# Tuning an antibody Fv against the ISSpnII transposase

A helical glutamate sits in the middle of this site, where the starting antibody meets it with hydrogen bonds from a serine and a tyrosine. It belongs to the ISSpnII transposase of Streptococcus downei MFe28, and the sequence here may be just one domain of that protein.

Target: MKFTQKMLSELKQAQKDSFLSRFHRRIQAVYFRAQKKTYKEIKELLDLPHDTVWRLVKMYEKEGLSALITEIEAVADALT

Starting Fv: VH: EVKLVESEGGLVQPGSSMKFSCTASGFTFSDYQMAWVRQVPGKGLEWVANINKDGDYTDYLDSLKSRFIISRDNAKNILYLQMSSLKSEDTATYYCARTSGGTTMDYWGQGTTLTVSS VL: DIVMTQSQKFMSTSVGDRVSVTCKASQNVRFLLAWYQQKPGQSPKALIYSGSNRDSGVPDRFTGSGSGTDFTLTINNVQSEDLAYFCQQYYSRRATFGGGTKLEIK

Predicted starting complex, target first:
Amino acid sequence: MKFTQKMLSELKQAQKDSFLSRFHRRIQAVYFRAQKKTYKEIKELLDLPHDTVWRLVKMYEKEGLSALITEIEAVADALT
Amino acid sequence: EVKLVESEGGLVQPGSSMKFSCTASGFTFSDYQMAWVRQVPGKGLEWVANINKDGDYTDYLDSLKSRFIISRDNAKNILYLQMSSLKSEDTATYYCARTSGGTTMDYWGQGTTLTVSS
Amino acid sequence: DIVMTQSQKFMSTSVGDRVSVTCKASQNVRFLLAWYQQKPGQSPKALIYSGSNRDSGVPDRFTGSGSGTDFTLTINNVQSEDLAYFCQQYYSRRATFGGGTKLEIK
């Protein structure tokens, strides 16, 4: 997946938005991937479960930022 | 230069089917999610459907999902919209659009007009 | 669906003026709002994303502001006739657009 400057700016803005605080780890995972950190590095930095980073990147690829910030998606992550 | 060119539109009767194509150039088509957006005379813009880069995930405006099918051919750089059971309310200019970050549209085609009239 | 309302369908203005186009969302869309410009007989063109960020090549006389439910596109030094401006939310994956605001240049 290629990350445009528009996507990077949007992800960065989302990380600073206090109304999105419960999604910040999910947003950060995708942002770090956009900065070309490896999946292993991101999992260690953010203390995320198995394959979560890969799945978040796939969700973002399919539906953009809105996929990372829905309550249904957040609950699904907590249960996996 | 990013360029999106829709196929020629037309005048059809209610109940007819029609398929639009959109030929993409100036970018790597298979890297981008694509969308169709229509502009109804006097009512503005309405999102119709989108499709992810691989073509394995689609989403539609609820009222259209039983009649419209979005698809893509990444080998040919073509986006499609198959429309069936057309109604007068489907009369609009249809735009092919490239999306960024999901559902924002950073490049639009010139548009192609469908008129559904008896 | 999230309903986007642009309450002013037409606005009369003159070249050089400052105008504000408003957009109201039926629910909180955070900052996830885009603006598009459409000239007569042409397709829409991306103008603003993320509420306030200009797309590439967009002059700084266009300023997006607001968040949540109330958004404004401010246009300084109005230069073109009969342009239309549309807002779009993308907080939901099912994007919705405002009805548009058309500037009529005297």

All structures and binding changes below come from a computed assessment of each mutant's interface, not from measurement. Antibody residues carry a VH or VL label, and unlabelled residues are the target's. Numbering runs sequentially along each chain, without an antibody scheme. The template is the best design so far.

## 1. VH D31E

What VH D31E does to predicted binding is essentially nothing. Aspartate and glutamate both only graze K2 from this CDR-H1 position, so the extra reach gains no salt bridge. The starting Fv remains the template.

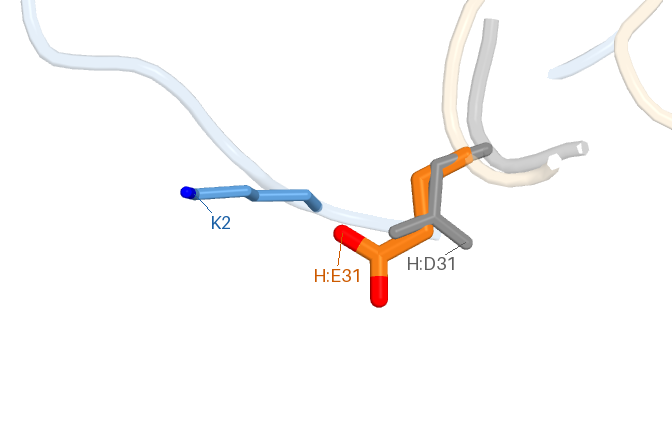
VH D31E beside K2, with the old side chain gray, the new one orange and target residues blue. Here and below, any dashes link polar atoms that lie close in one sampled model; the discussion ignores those that don't recur across predictions.

## 2. VH K53Y/VL S50K

Predicted affinity is sharply diminished for VH K53Y/VL S50K. In the template, VH K53 forms a salt bridge with E61, while VL S50 hydrogen-bonds to E10 and, through its backbone, Q13. The mutant has no reliable docked structure. Lysine may be too long for the serine's place, but either mutation could be responsible.

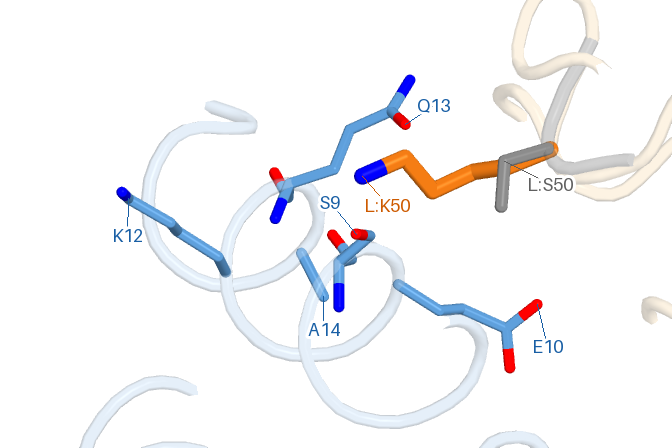
VL S50K overlaid on the template's pose, near S9, E10 and Q13.

## 3. VH M34T/VL D55S/VL Y90W

The affinity of VH M34T/VL D55S/VL Y90W probably sinks far below the template's, as modelled. VH M34 has no stable target contact, but VL D55 pairs with K6 and VL Y90 hydrogen-bonds to E10. Removing both the charge and the hydroxyl is a plausible cause, although the mutant cannot be placed well enough to check.

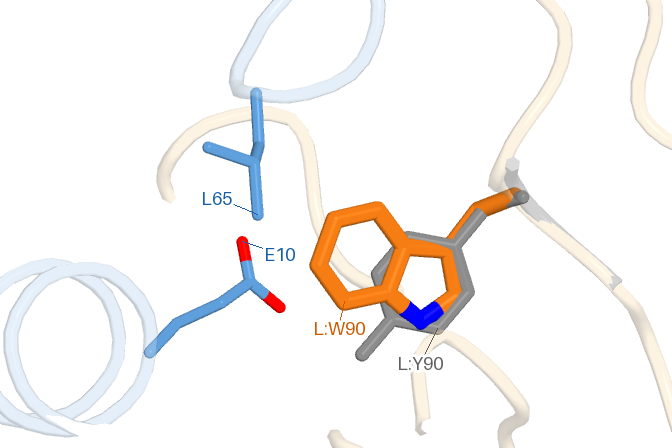
VL Y90W overlaid on the template's pose, with E10 and L65.

## 4. VH D56A/VL Y49H

Under VH D56A/VL Y49H, interaction with the target is predicted to be disfavoured. VH position 56 makes no lasting contact either way. The histidine at framework position VL 49 still rests against K6, but the VL S50 bond to E10 disappears. The smaller ring may support its neighbour less well.

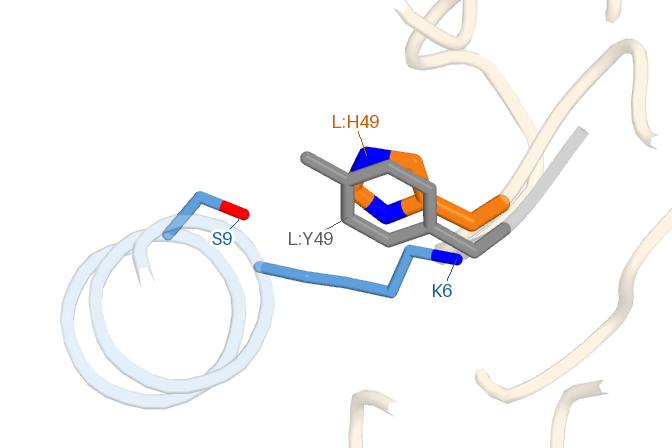
VL Y49H with K6 and S9.

## 5. VL F31Y/VL Y90W

VL F31Y/VL Y90W greatly reduces predicted binding. The template lays VL F31 across Q13, A14 and D17 and points the VL Y90 hydroxyl at E10. No dependable arrangement emerges for the mutant. Both mutants carrying VL Y90W have fared badly, which casts suspicion on the bulkier indole without isolating it.

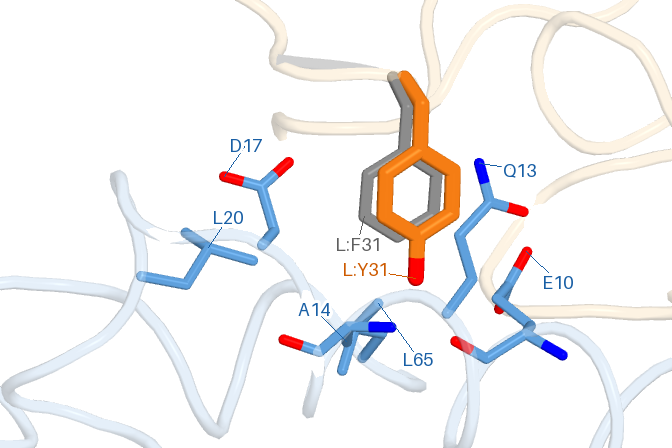
VL F31Y overlaid on the template's pose, near Q13, A14 and D17.

## 6. VH G102N/VL F31S

For VH G102N/VL F31S, computed affinity is much diminished. VH G102 only brushes G64, whereas the VL F31 ring covers helix surface that serine is too small to replace. Losing glycine could also strain CDR-H3. The mutant's binding mode is too uncertain to separate these explanations.

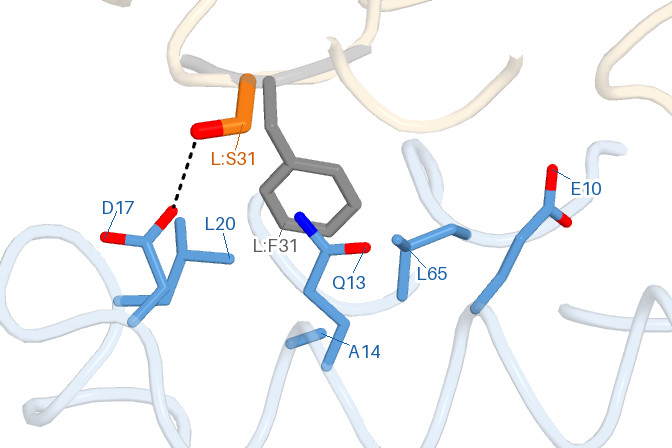
VL F31S with Q13, A14, D17 and nearby target residues.

## 7. VH Y32N/VL D55L/VL Y90P

Affinity for VH Y32N/VL D55L/VL Y90P is expected to fall far below the template's. VH Y32 hardly reaches T4, so the light chain changes look more consequential: leucine cannot form a salt bridge with K6, and proline has no hydroxyl for E10 and may distort CDR-L3. This is inference, since the mutant finds no convincing position on the target.

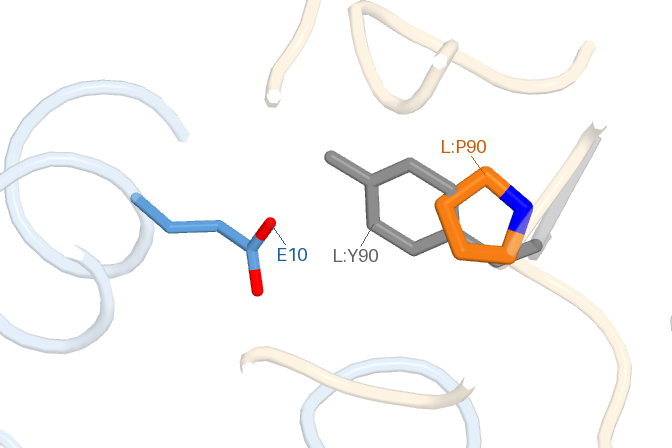
VL Y90P overlaid on the template's pose, beside E10.

## 8. VL F31Y

With VL F31Y alone, the modelled interaction is disfavoured. Tyrosine keeps the packing on Q13 and A14 and adds a hydrogen bond to the A14 backbone. However, the D17 contact goes, as does the VL S50 backbone bond to Q13. Accommodating the hydroxyl seems to cost more than its new bond returns.

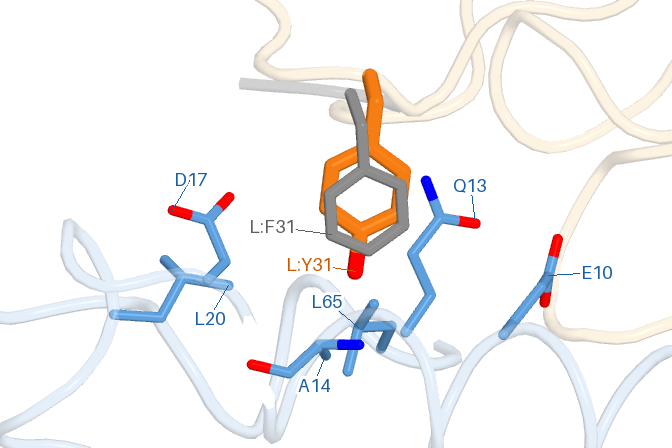
VL F31Y with Q13, A14 and D17.

## 9. VH Y57D

What VH Y57D does to predicted binding is improve it. This CDR-H2 tyrosine lies against K62 and E63 and hydrogen-bonds to E63. Aspartate gives up E63 but forms a salt bridge with K62. The charge pairing apparently outweighs both that loss and the loss of VL Y90 packing on E10. This mutant becomes the template.

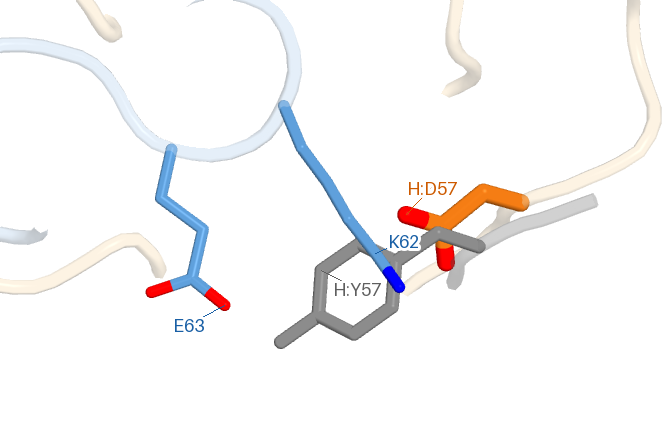
VH Y57D with K62 and E63.

## 10. VL F31Y

On the new template, VL F31Y again leaves predicted affinity diminished. The phenylalanine now sits against E10, Q13, A14 and L65, and tyrosine trades E10 and A14 for L20. VL L32 stops packing on E10, and the VL S50 backbone bond to Q13 is lost once more. Losing that bond in both backgrounds suggests that the hydroxyl upsets the local fit.

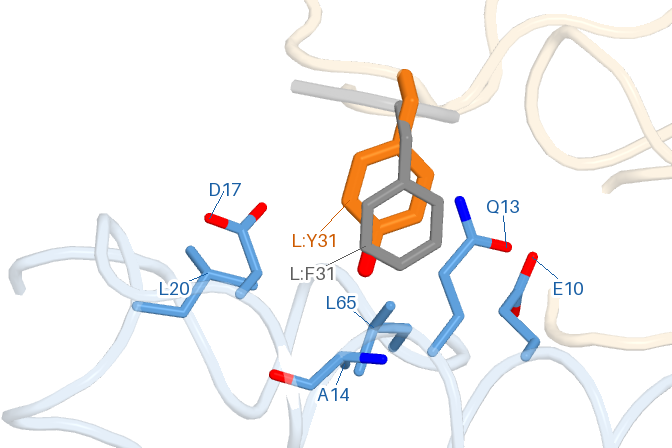
VL F31Y among E10, Q13, A14, L20 and L65.

## 11. VL L32N/VL S50D/VL S52E

The computed affinity of VL L32N/VL S50D/VL S52E drops far below the template's. VL L32 normally lies against E10 and L65, VL S50 bonds to E10, and VL S52 skims Q13. No trustworthy complex is obtained. New acids near E10 probably repel it, and asparagine may also sacrifice the leucine's nonpolar packing.

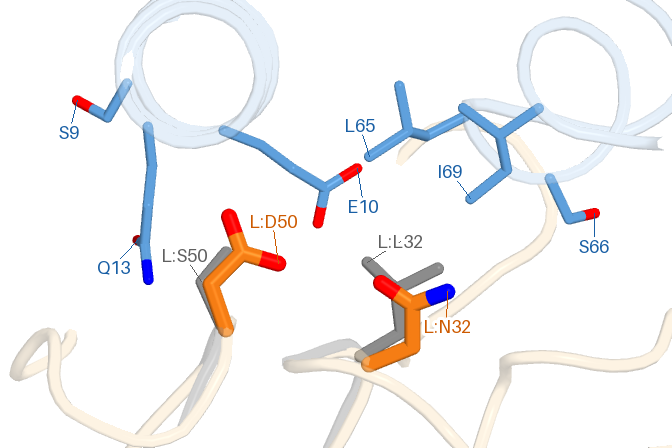
VL S50D and VL L32N overlaid on the template's pose, near E10, Q13 and L65.

## 12. VL L32R/VL Y49V

Under VL L32R/VL Y49V, binding is predicted to be strongly disfavoured. Arginine might look like a partner for E10, but it replaces a compact leucine that also touches hydrophobic L65. Valine removes the ring that VL Y49 rests on K6 and S9. Crowding and lost packing are both plausible, and the mutant's own contacts are unresolved.

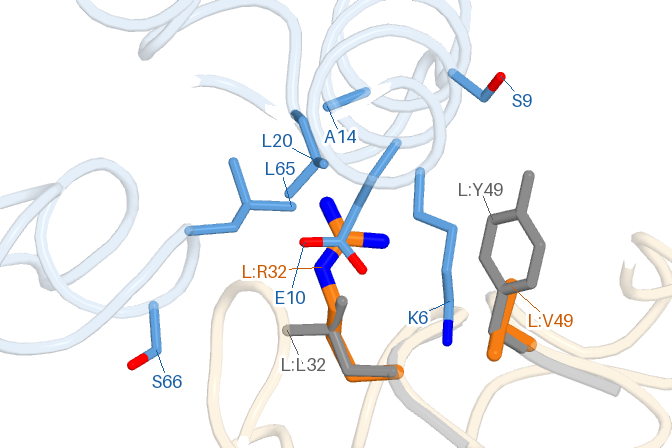
VL L32R and VL Y49V overlaid on the template's pose, with K6, S9, E10 and L65.

## 13. VL Y49E/VL S50H

VL Y49E/VL S50H reduces modelled binding by a wide margin. It removes the aromatic cover over K6 and S9 together with the small hydroxyl beside E10. Any attraction between the new glutamate and K6 appears insufficient to compensate, though there is no credible bound structure to inspect.

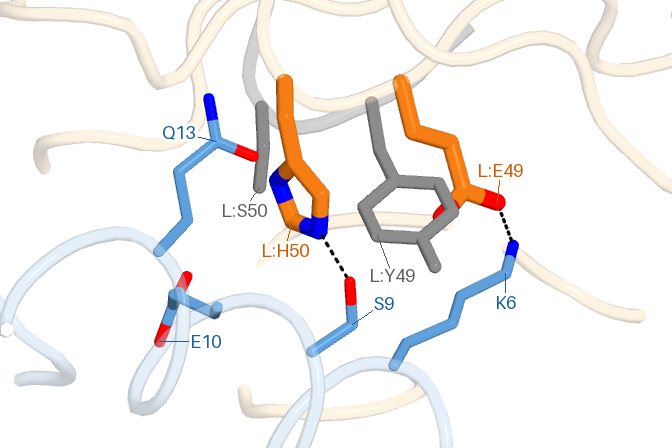
VL S50H and VL Y49E with K6, S9, E10 and Q13.

## 14. VH S100N/VL Y91F

Predicted affinity is improved for VH S100N/VL Y91F. In CDR-H3, VH S100 hydrogen-bonds to T4 in the current template, and asparagine keeps that bond while reaching M7. In CDR-L3, VL F91 retains the backbone bond to S66 and the I69 contact, and adds packing on S66.

VH K53 no longer packs on E61, but the added contacts seem to cover that cost. Neither mutation is tested alone, and both enter the template.

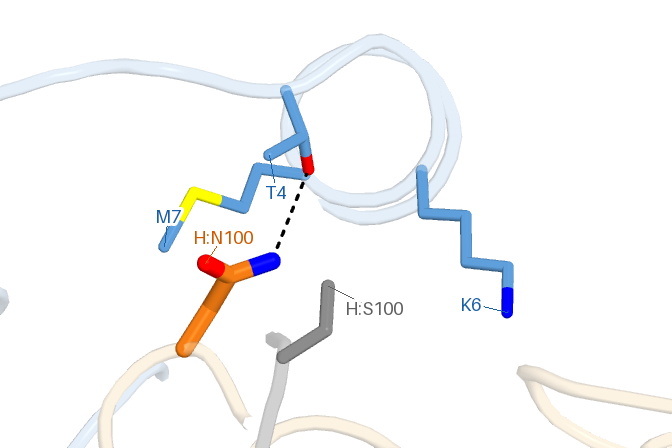
VH S100N with T4, K6 and M7.

## 15. VL R30Y/VL Y49S

The affinity of VL R30Y/VL Y49S is expected to sink below the template's. Tyrosine at VL 30 keeps L20 and adds I69. Serine at VL 49 holds K6 but loses S9, and a bond from VH Q33 to the E61 backbone also goes. Every replacement of VL Y49 has accompanied a decline, which suggests that its ring matters, though it is never changed alone.

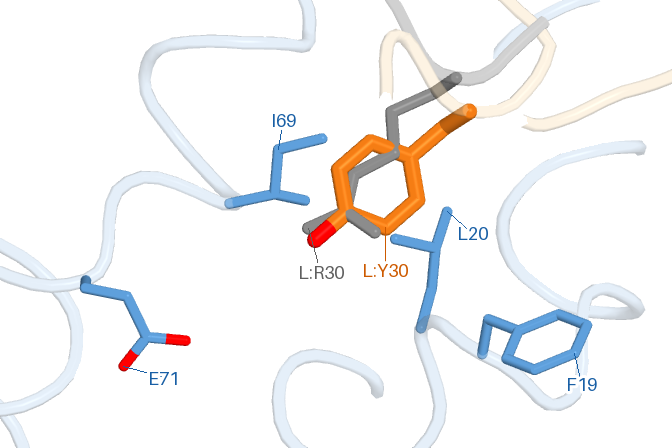
VL R30Y with F19, L20, I69 and E71.

## 16. VH T104P/VH D106V/VL F31W

With VH T104P/VH D106V/VL F31W, the computed interaction is heavily disfavoured. Proline removes the VH T104 hydrogen bond to K6, and VH V106 packs against that lysine without offering a countercharge. VL W31 bonds to Q13 and spreads onto D17 and L20, but leaves E10.

Elsewhere, VH N100 loses its bond to T4, VL R30 loses L20 and VL L32 loses E10. The large indole may displace its neighbours, or the altered CDR-H3 may be responsible.

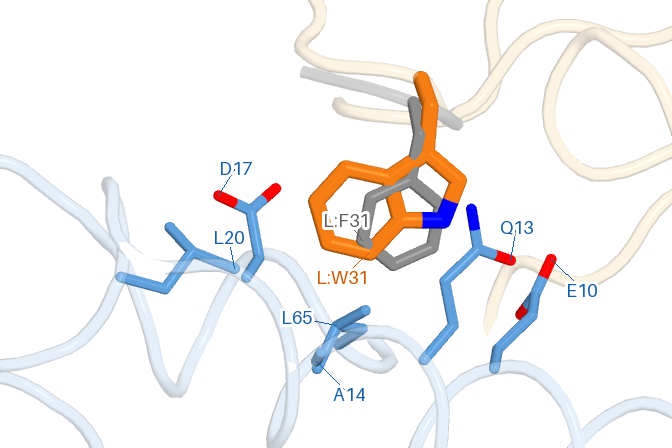
VL F31W among E10, Q13, A14, D17, L20 and L65.

## 17. VH D31N/VH K53Y/VL R93K

What VH D31N/VH K53Y/VL R93K does to predicted binding is improve it, and all three mutations are kept. VH Y53 exchanges the E61 salt bridge for packing on M1 and E61. VL R93 has only glancing contact with K62 and E63 in this template, while lysine makes a salt bridge with E63. VH N31 largely gives up the aspartate's packing on K2. Meanwhile, K6 loses its bond to VH T104 and gains a salt bridge with VH D106.

No single mutation can take the credit. Still, VH K53Y is tolerated here, which points to VL S50K as the likelier problem in mutant 2.

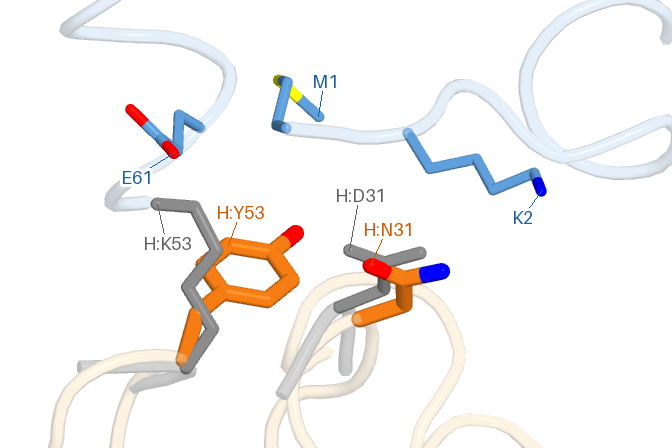
VH K53Y and VH D31N with M1, K2 and E61.

## What this target wants

The best design overall is mutant 17, predicted to bind far better than the starting Fv. It carries VH D31N/K53Y/Y57D/S100N and VL Y91F/R93K.

Final Fv: VH: EVKLVESEGGLVQPGSSMKFSCTASGFTFSNYQMAWVRQVPGKGLEWVANINYDGDDTDYLDSLKSRFIISRDNAKNILYLQMSSLKSEDTATYYCARTNGGTTMDYWGQGTTLTVSS VL: DIVMTQSQKFMSTSVGDRVSVTCKASQNVRFLLAWYQQKPGQSPKALIYSGSNRDSGVPDRFTGSGSGTDFTLTINNVQSEDLAYFCQQYFSKRATFGGGTKLEIK

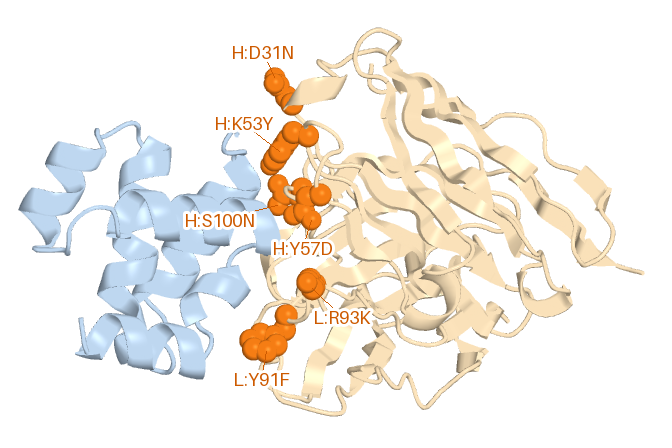
The final complex, with the target pale blue, the binder pale orange and side chains that differ from the start as orange spheres.

The predictions favor preserving the light chain's fit around K6, E10 and Q13. That means hydroxyls from VL S50 and VL Y90 for E10, nonpolar packing from VL F31 and VL L32, and an amide at VL N53 for Q13. K6 suits the VL Y49 ring and the acids VL D55 and VH D106. The preference for phenylalanine over tyrosine at VL 31 is tested directly, while the rest is inferred from contacts and combined mutations.

The predicted gains lie around that core: an amide at VH 100 for T4 and M7, aromatics at VH 53 for M1 and E61 and at VL 91 for S66 and I69, and lysine at VL 93 for E63. Aspartate at VH 57 is the only individually isolated gain, although its K62 salt bridge is not among the final contacts.

The predictions argue against charge or bulk at VL 50, polar replacements for VL L32, resizing VL F31, and giving up the tyrosines at VL 49 and VL 90. Judge any new contact by what its neighbours lose, especially around E10.